A minibinder against a Parageobacillus caldoxylosilyticus serine/threonine protein kinase

The binder covered a surface of this kinase made of helices and neighboring loops, where nonpolar side chains lay among polar and charged ones. All structures were modelled, and every gain or loss of binding described here is a prediction rather than a measurement.

Target sequence: MSKHCLVQRRMRYITNYCPFSLCICYAQTSKRRSFTNLSFLVILSCKMKRNVRRCFQMGNLIVECPGCKLKLPSKNLEPCDRYHASGECWQLYGELAAYNMSKNDPAFIHQLAVDAYGAQHSGGVTRNITTAFALIGLYLSIECGYTGRQVQKAHMELAKRRHDWPRFEPPHQTYSLTVFDVLRVEPGKKRDEMLKAWAEDVWKSWEHYHDWVRTICHQWLNR

Starting binder, 63 residues: MRKVLIIILNYFKNQYDDKSSKKVKKIVDKYEKKGDSKKLIKKLKKEFPGAHPDAFDTFKRYA

This is the structural model for those sequences.
């Protein structure tokens, strides 16, 4: 049970469900709408007059991310195709990625976010190598003091040496932090500190693989 | 400067060596004049096939 996943959104009660990251019922005027392009959803009933925002105020569903369990209002996004994540969670992560990439980042803290997200969204469609490299990256960064560039070099070296990776059993306990906790902190040093705390929380949750990761790094990377 | 170009330049500057960063800057300068971010991203993917695919998803989002 995620302590931080819940943002209470006031859903408009209503007699229908508008699905409605797209929303719906535009302008219920008969002339300018075609609801057929909403076939993935129930046809909307309603746009009365002007503003599509009125329609989507009516009862957004909540989507729980299958990896980190973060609950977000649905935007009717498809699940992520590379990580065991809802599309809504993946979209939030994309904001963090853009923030990290938009700044001068000599230690390349972005790599820490990549590894934290990958480990936190293990399972489902996530490839075994993705989880393995995420865990190794977290170890190298958190316990060995590697910069993100050093982690990436280690990942490239390891990929040349070993091609098969085991299936991982994700933590059974709910994580304490998600990408949402990082993004709600103001940009700058405090956000970067929360990002590191998030990565440490994810690494801690994977304690049952710590010895395996240390063995792999010692054997294949001389660490 | 467009946000996608800032993201691309900083990503490669932060992650790759100076030689690769200079190569990326030349590619970005060429495509900036045309304003065609989709062709830019396609060219970068070809030139750096080992780069993490998540980075290119971010580039595309801001294209």
């Amino acid at each position: 049970m995620s302590k931080h996943c819940l943002v209470q959104r006031r859903m408009r009660y209503i007699t229908n469900y508008c699905p409605f990251s797209l929303c719906i019922c535009y302008a219920q005027t008969s002339k300018r709408r075609s609801f057929t392009n909403l076939s993935f959803l129930v046809i909307l009933s309603c746009k009365m007059k002007r503003n599509v925002r009125r329609c989507f105020q009516m009862g957004n569903l909540i989507v729980e991310c299958p990896g980190c369990k973060l609950k977000l209002p649905s935007k009717n996004l498809e699940p992520c195709d590379r990580y065991h994540a809802s599309g809504e969670c993946w979209q939030l992560y994309g904001e963090l990625a853009a923030y990290n990439m938009s700044k001068n980042d000599p230690a390349f803290i972005h790599q820490l976010a990549v590894d934290a997200y990958g480990a936190q969204h293990s399972g489902g469609v996530t490839r075994n190598i993705t989880t393995a490299f995420a865990l190794i990256g977290l170890y190298l960064s958190i316990e060995c003091g590697y910069t993100g560039r050093q982690v990436q070099k280690a990942h490239m070296e390891l990929a040349k040496r070993r091609h098969d990776w085991p299936r991982f059993e994700p933590p059974h306990q709910t994580y304490s932090l998600t990408v949402f906790d990082v993004l709600r902190v103001e940009p700058g040093k405090k956000r970067d500190e929360m990002l590191k705390a998030w990565a440490e929380d994810v690494w801690k949750s994977w304690e049952h693989y710590h010895d395996w990761v240390r063995t792999i790094c010692h054997q294949w990377l001389n660490r | 400067m467009r946000k996608v170009l800032i993201i691309i330049l900083n990503y490669f500057k932060n992650q790759y060596d100076d030689k690769s960063s200079k190569k990326v800057k030349k590619i970005v300068d060429k495509y900036e004049k045309k304003g065609d971010s989709k062709k830019l991203i396609k060219k970068l993917k070809k030139e750096f096939p080992g780069a993490h695919p998540d980075a290119f998803d971010t580039f595309k989002r801001y294209a």

The binder's helices 1 and 4 lay against target A98, M101 and S102. Each variant was made from, and compared with, the best design so far, called the baseline. Substitutions were always in the binder.

1. Y62D scored far below the starting design. The tyrosine in helix 4 had packed against target A98, and with aspartate no reliable complex was predicted. A short, charged side chain was probably a poor cover for alanine's methyl group.

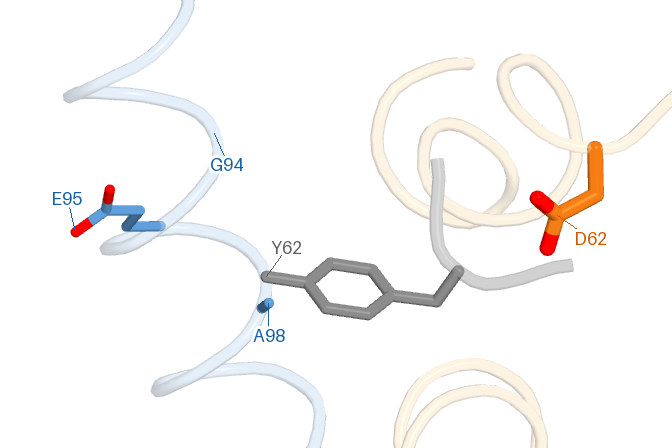
Y62D overlaid on the earlier pose near target G94, E95 and A98, with the old side chain gray, the new one orange and target residues blue. Each close-up shows one of several predicted models, with close polar atoms joined by dashes; some don't hold up in repeat predictions, and the text doesn't count them.

2. K3F, I7L, Q15V and P53E together scored above the baseline and were carried forward. In helix 1, F3 packed on target S102, which lysine had only grazed, and L7 kept the contacts with target A98, M101 and S102. V15 stayed on target F108 but gave up a hydrogen bond to Q152. In helix 4, E53 lay against target R82 as proline had, while binder D54 lost its salt bridge there. Added nonpolar packing may have helped, but no substitution was isolated.

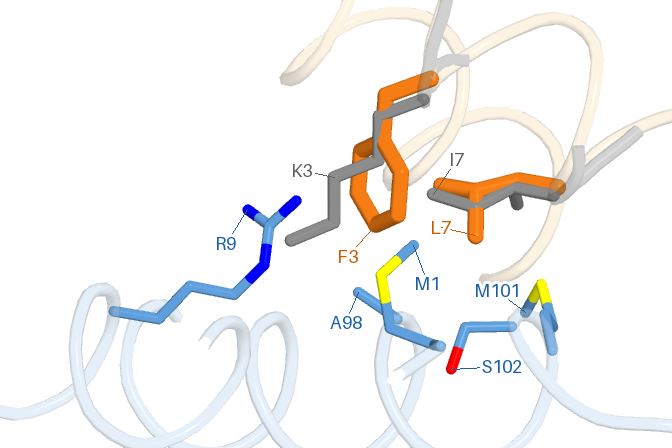
I7L and K3F with target A98, M101 and S102.

3. With F59K the modelled interaction became much weaker. The helix 4 phenylalanine had rested on target M101, and the lysine variant could not be placed confidently. Charge probably suited this nonpolar contact poorly.

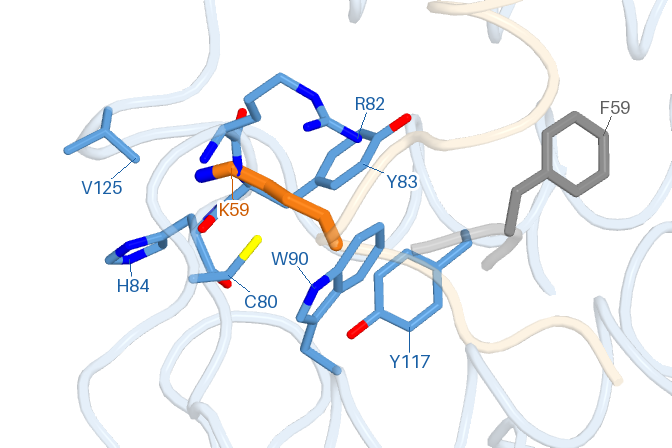
F59K overlaid on the earlier pose, with target R82, Y83 and W90.

4. D54N was computed to be unfavorable. The helix 4 aspartate had hydrogen-bonded to target Y93 and H110, whereas asparagine only packed on target V114. Binder H52 also lost its contacts. Since the two side chains are similar in size, the carboxylate itself appeared to matter.

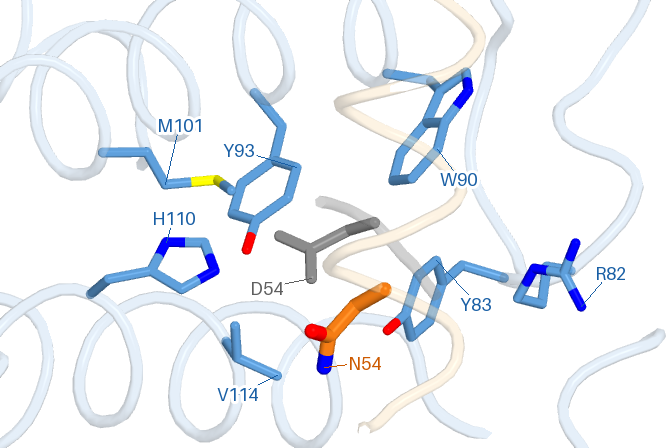
D54N with target Y93, H110 and V114.

5. The combination F3L, N10Q, Y16F and R61Y scored far below the baseline. L3 lost target S102, and loop residue F16 lost a backbone hydrogen bond to target R149. In helix 1, the longer Q10 bonded to the target backbone at K103 instead of M101 and S102. Position 61 in helix 4 made only faint contact before and after. Any of these changes could have contributed.

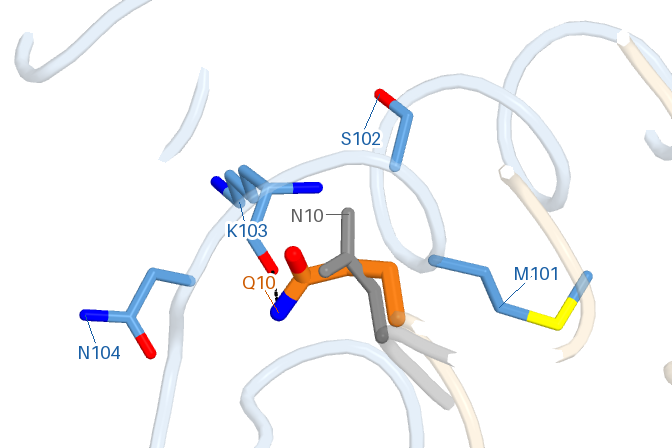
N10Q with target M101, S102 and K103.

6. V15E with D17N weakened the modelled interaction. E15 kept target F108 and regained a hydrogen bond to Q152, while loop residue N17 lost a light touch on target R149. The new bond may not have repaid the cost of placing charge beside an aromatic ring, although removing an acid near the arginine could also have hurt.

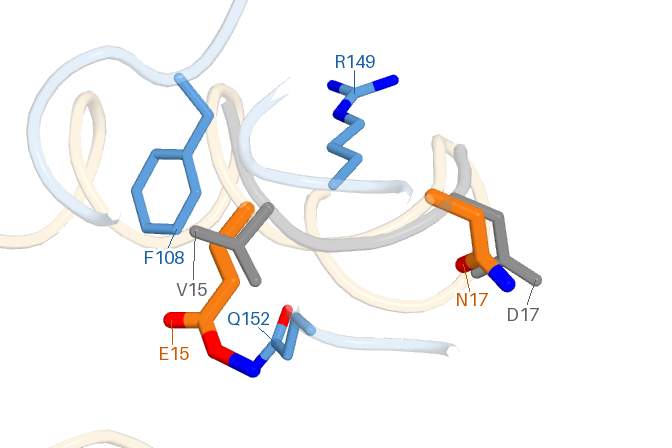
V15E and D17N with target F108, R149 and Q152.

7. G50E with H52N was computed to be favorable and became the baseline. Both lay in the loop before helix 4. Position 50 shifted its faint contact from target Q152 to M156. Histidine had packed on target F108, Q111, V114 and Q152 and hydrogen-bonded to Q111, but asparagine only skimmed this patch. Binder F3 gained target A98 and binder D54 gained target V114, so a smaller residue 52 may have let the binder settle differently.

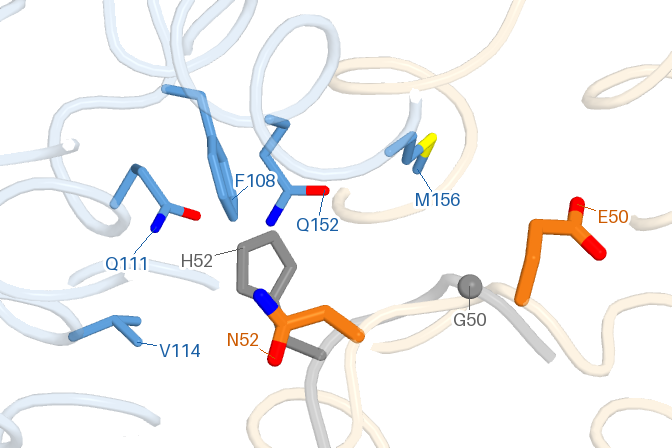
H52N and G50E with target Q111, V114, Q152 and M156.

8. A55M and Y62F, both in helix 4, scored below the baseline. Methionine reached target M101, F108 and H110, where alanine had only brushed M101, and F62 stayed on target A98. Binder D54, however, traded its hydrogen bond to target H110 for one to Y83. The added bulk may have displaced it, though the loss of the tyrosine hydroxyl was not tested separately.

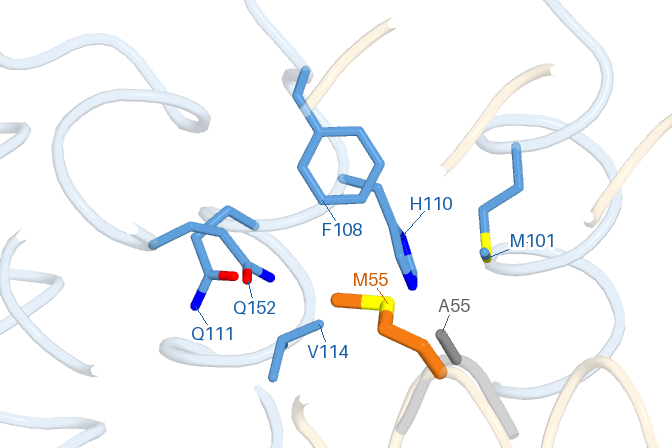
A55M with target M101, F108 and H110.

9. V15I with Y16F left the modelled interaction essentially unchanged, and the baseline stayed. Isoleucine kept target F108 and Q152 and also reached R149. F16 retained the hydrogen bond to target R149, which used the binder's backbone and so needed no side-chain hydroxyl.

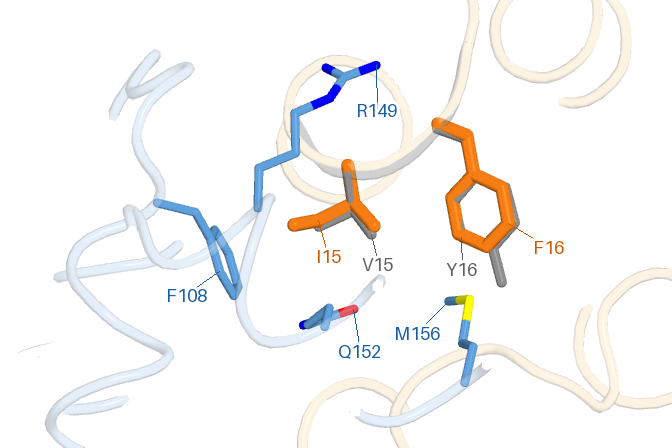
V15I and Y16F with target F108, R149 and Q152.

10. L7F, N14D, V15A and E53D were together computed to be strongly unfavorable, and no dependable pose emerged. L7 had fitted against target A98, M101 and S102, and V15 against target F108 and Q152. N14 in helix 1 had bonded to the target backbone at K103 and D105, and E53 had formed a salt bridge with target R82. Crowding, lost packing, a shorter reach or repulsion from target D105 could each have been responsible.

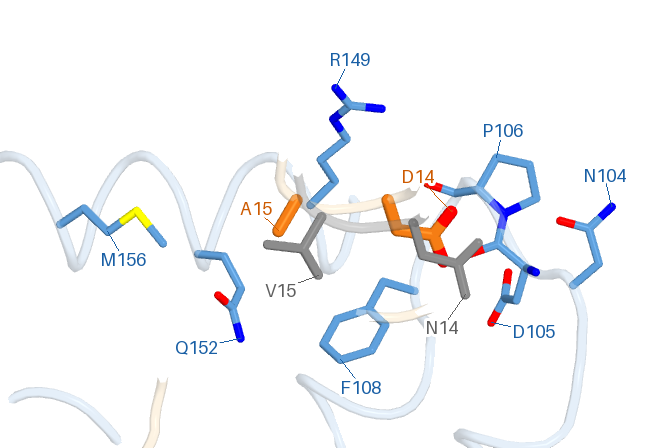
N14D and V15A overlaid on the earlier pose near target D105, F108 and Q152.

11. The modelled interaction was weaker with I6S and E53Q. Serine in helix 1 lost isoleucine's marginal contact with target M101 and S102, and binder N10 lost its bond to the target M101 backbone. Neutral Q53 could not keep the salt bridge to target R82, a plausible but not isolated cause.

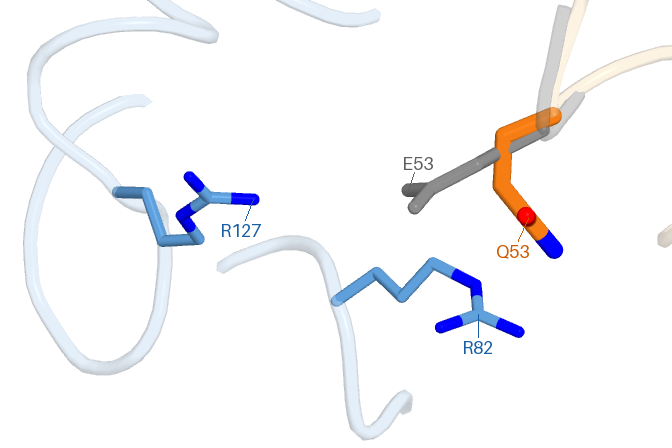
E53Q with target R82 and R127.

12. Y62M scored below the baseline. Methionine still packed on target A98, but binder F3 and L7 both lost that residue. The aromatic ring may have helped hold helix 1 in place, something neither methionine nor aspartate could provide.

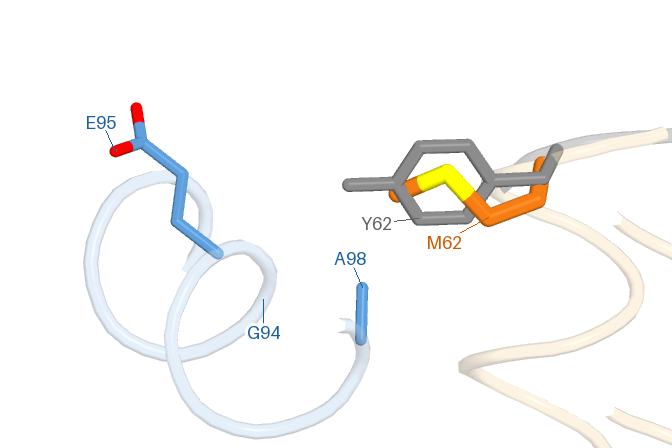
Y62M with target G94, E95 and A98.

13. N10Y was computed to be highly unfavorable. Asparagine had hydrogen-bonded to the target backbone at M101 and S102, and the tyrosine variant had no convincing placement. Together with the glutamine variant, this suggested a site suited to a short amide.

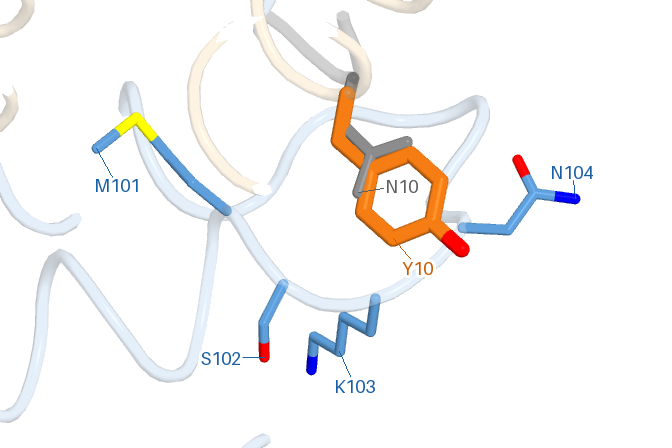
N10Y overlaid on the earlier pose near target M101, S102 and K103.

14. V15S with A55V gave a weaker modelled interaction. Serine kept target F108 but lost Q152, while V55 packed more fully on target M101. Binder D54 left target Y93 for R82 and Y83. As with A55M, a larger residue 55 coincided with a rearranged D54, but the small, polar S15 may have shared the blame.

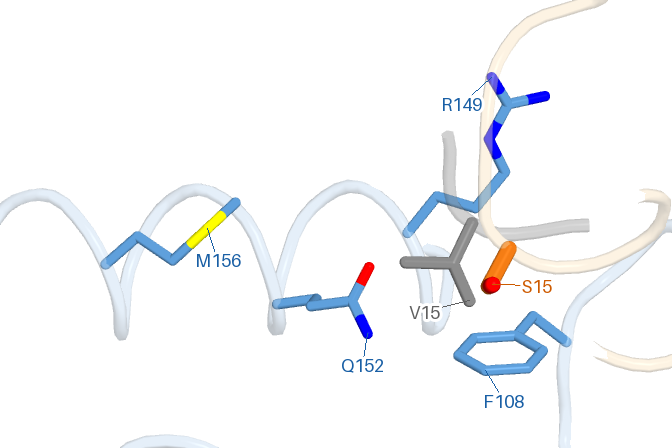
V15S with target F108, R149 and Q152.

15. N52S scored above the baseline and was kept. Asparagine had lightly touched target Q111, V114 and Q152, and serine grazed only Q152. No new contact explained the gain, though it fitted the idea that this loop position preferred little bulk.

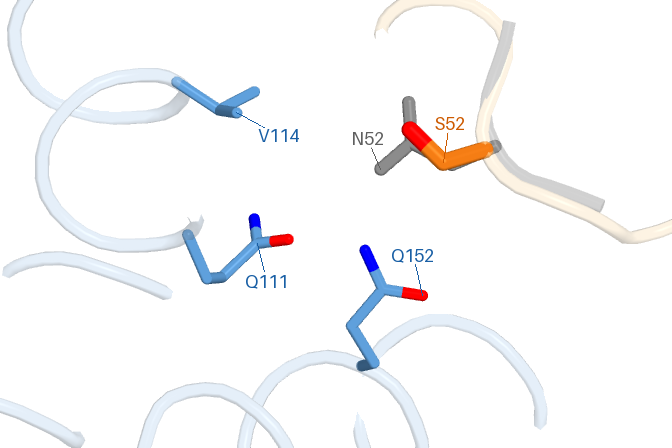
N52S with target Q111, V114 and Q152.

16. With Y11L, V15L, E50F and F59E, the modelled interaction became far weaker, and the binder's position was left uncertain. Y11 in helix 1 had packed on target M101 and F108 and hydrogen-bonded to Q152, a bond leucine cannot make. V15 had lain on target F108 and Q152, E50 on target M156, and F59 on target M101. Charge at position 59 had fared badly before, but the effects could not be separated.

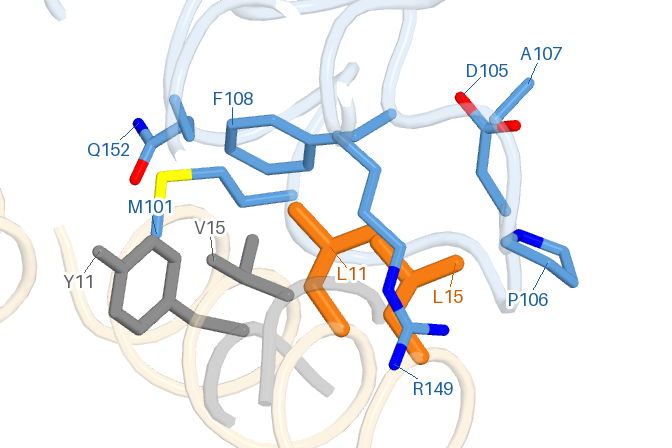
Y11L and V15L overlaid on the earlier pose near target M101, F108 and Q152.

Variant 15 was the best design overall. It carried K3F, I7L, Q15V, G50E, H52S and P53E, scored far above the start and had a confidently predicted interface.

Final binder: MRFVLILILNYFKNVYDDKSSKKVKKIVDKYEKKGDSKKLIKKLKKEFPEASEDAFDTFKRYA

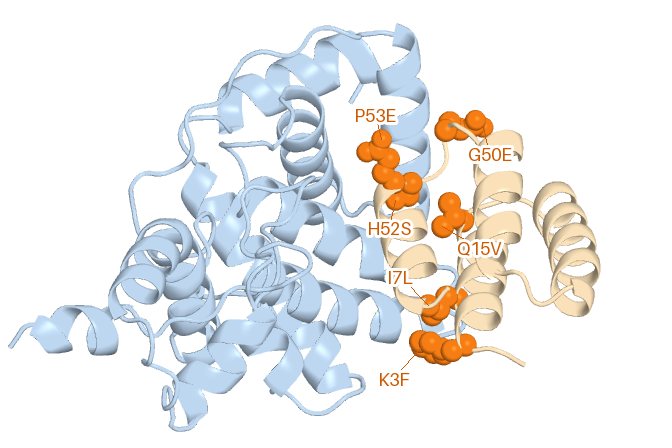
The final complex, with the target pale blue, the binder pale orange and side chains that differ from the start as orange spheres.

The predictions favored nonpolar cover over target A98, M101, S102 and F108, supplied by binder F3, L7, Y11, V15, T58, F59 and Y62. Single substitutions supported aromatic rings at binder positions 59 and 62, while position 15 appeared to accept valine or isoleucine. Around this patch, the models favored short amides at binder N10 and, less certainly, N14 for bonding to the target backbone between M101 and D105. They also favored acids in helix 4, most clearly binder D54 facing target Y93 and H110, with binder E53 and D57 pairing with target R82. Binder position 52 did best when small. The changes to avoid were charge at binder positions 59 or 62, a large ring at 10, neutralizing D54 and, on evidence from combined substitutions only, neutralizing E53 or enlarging A55.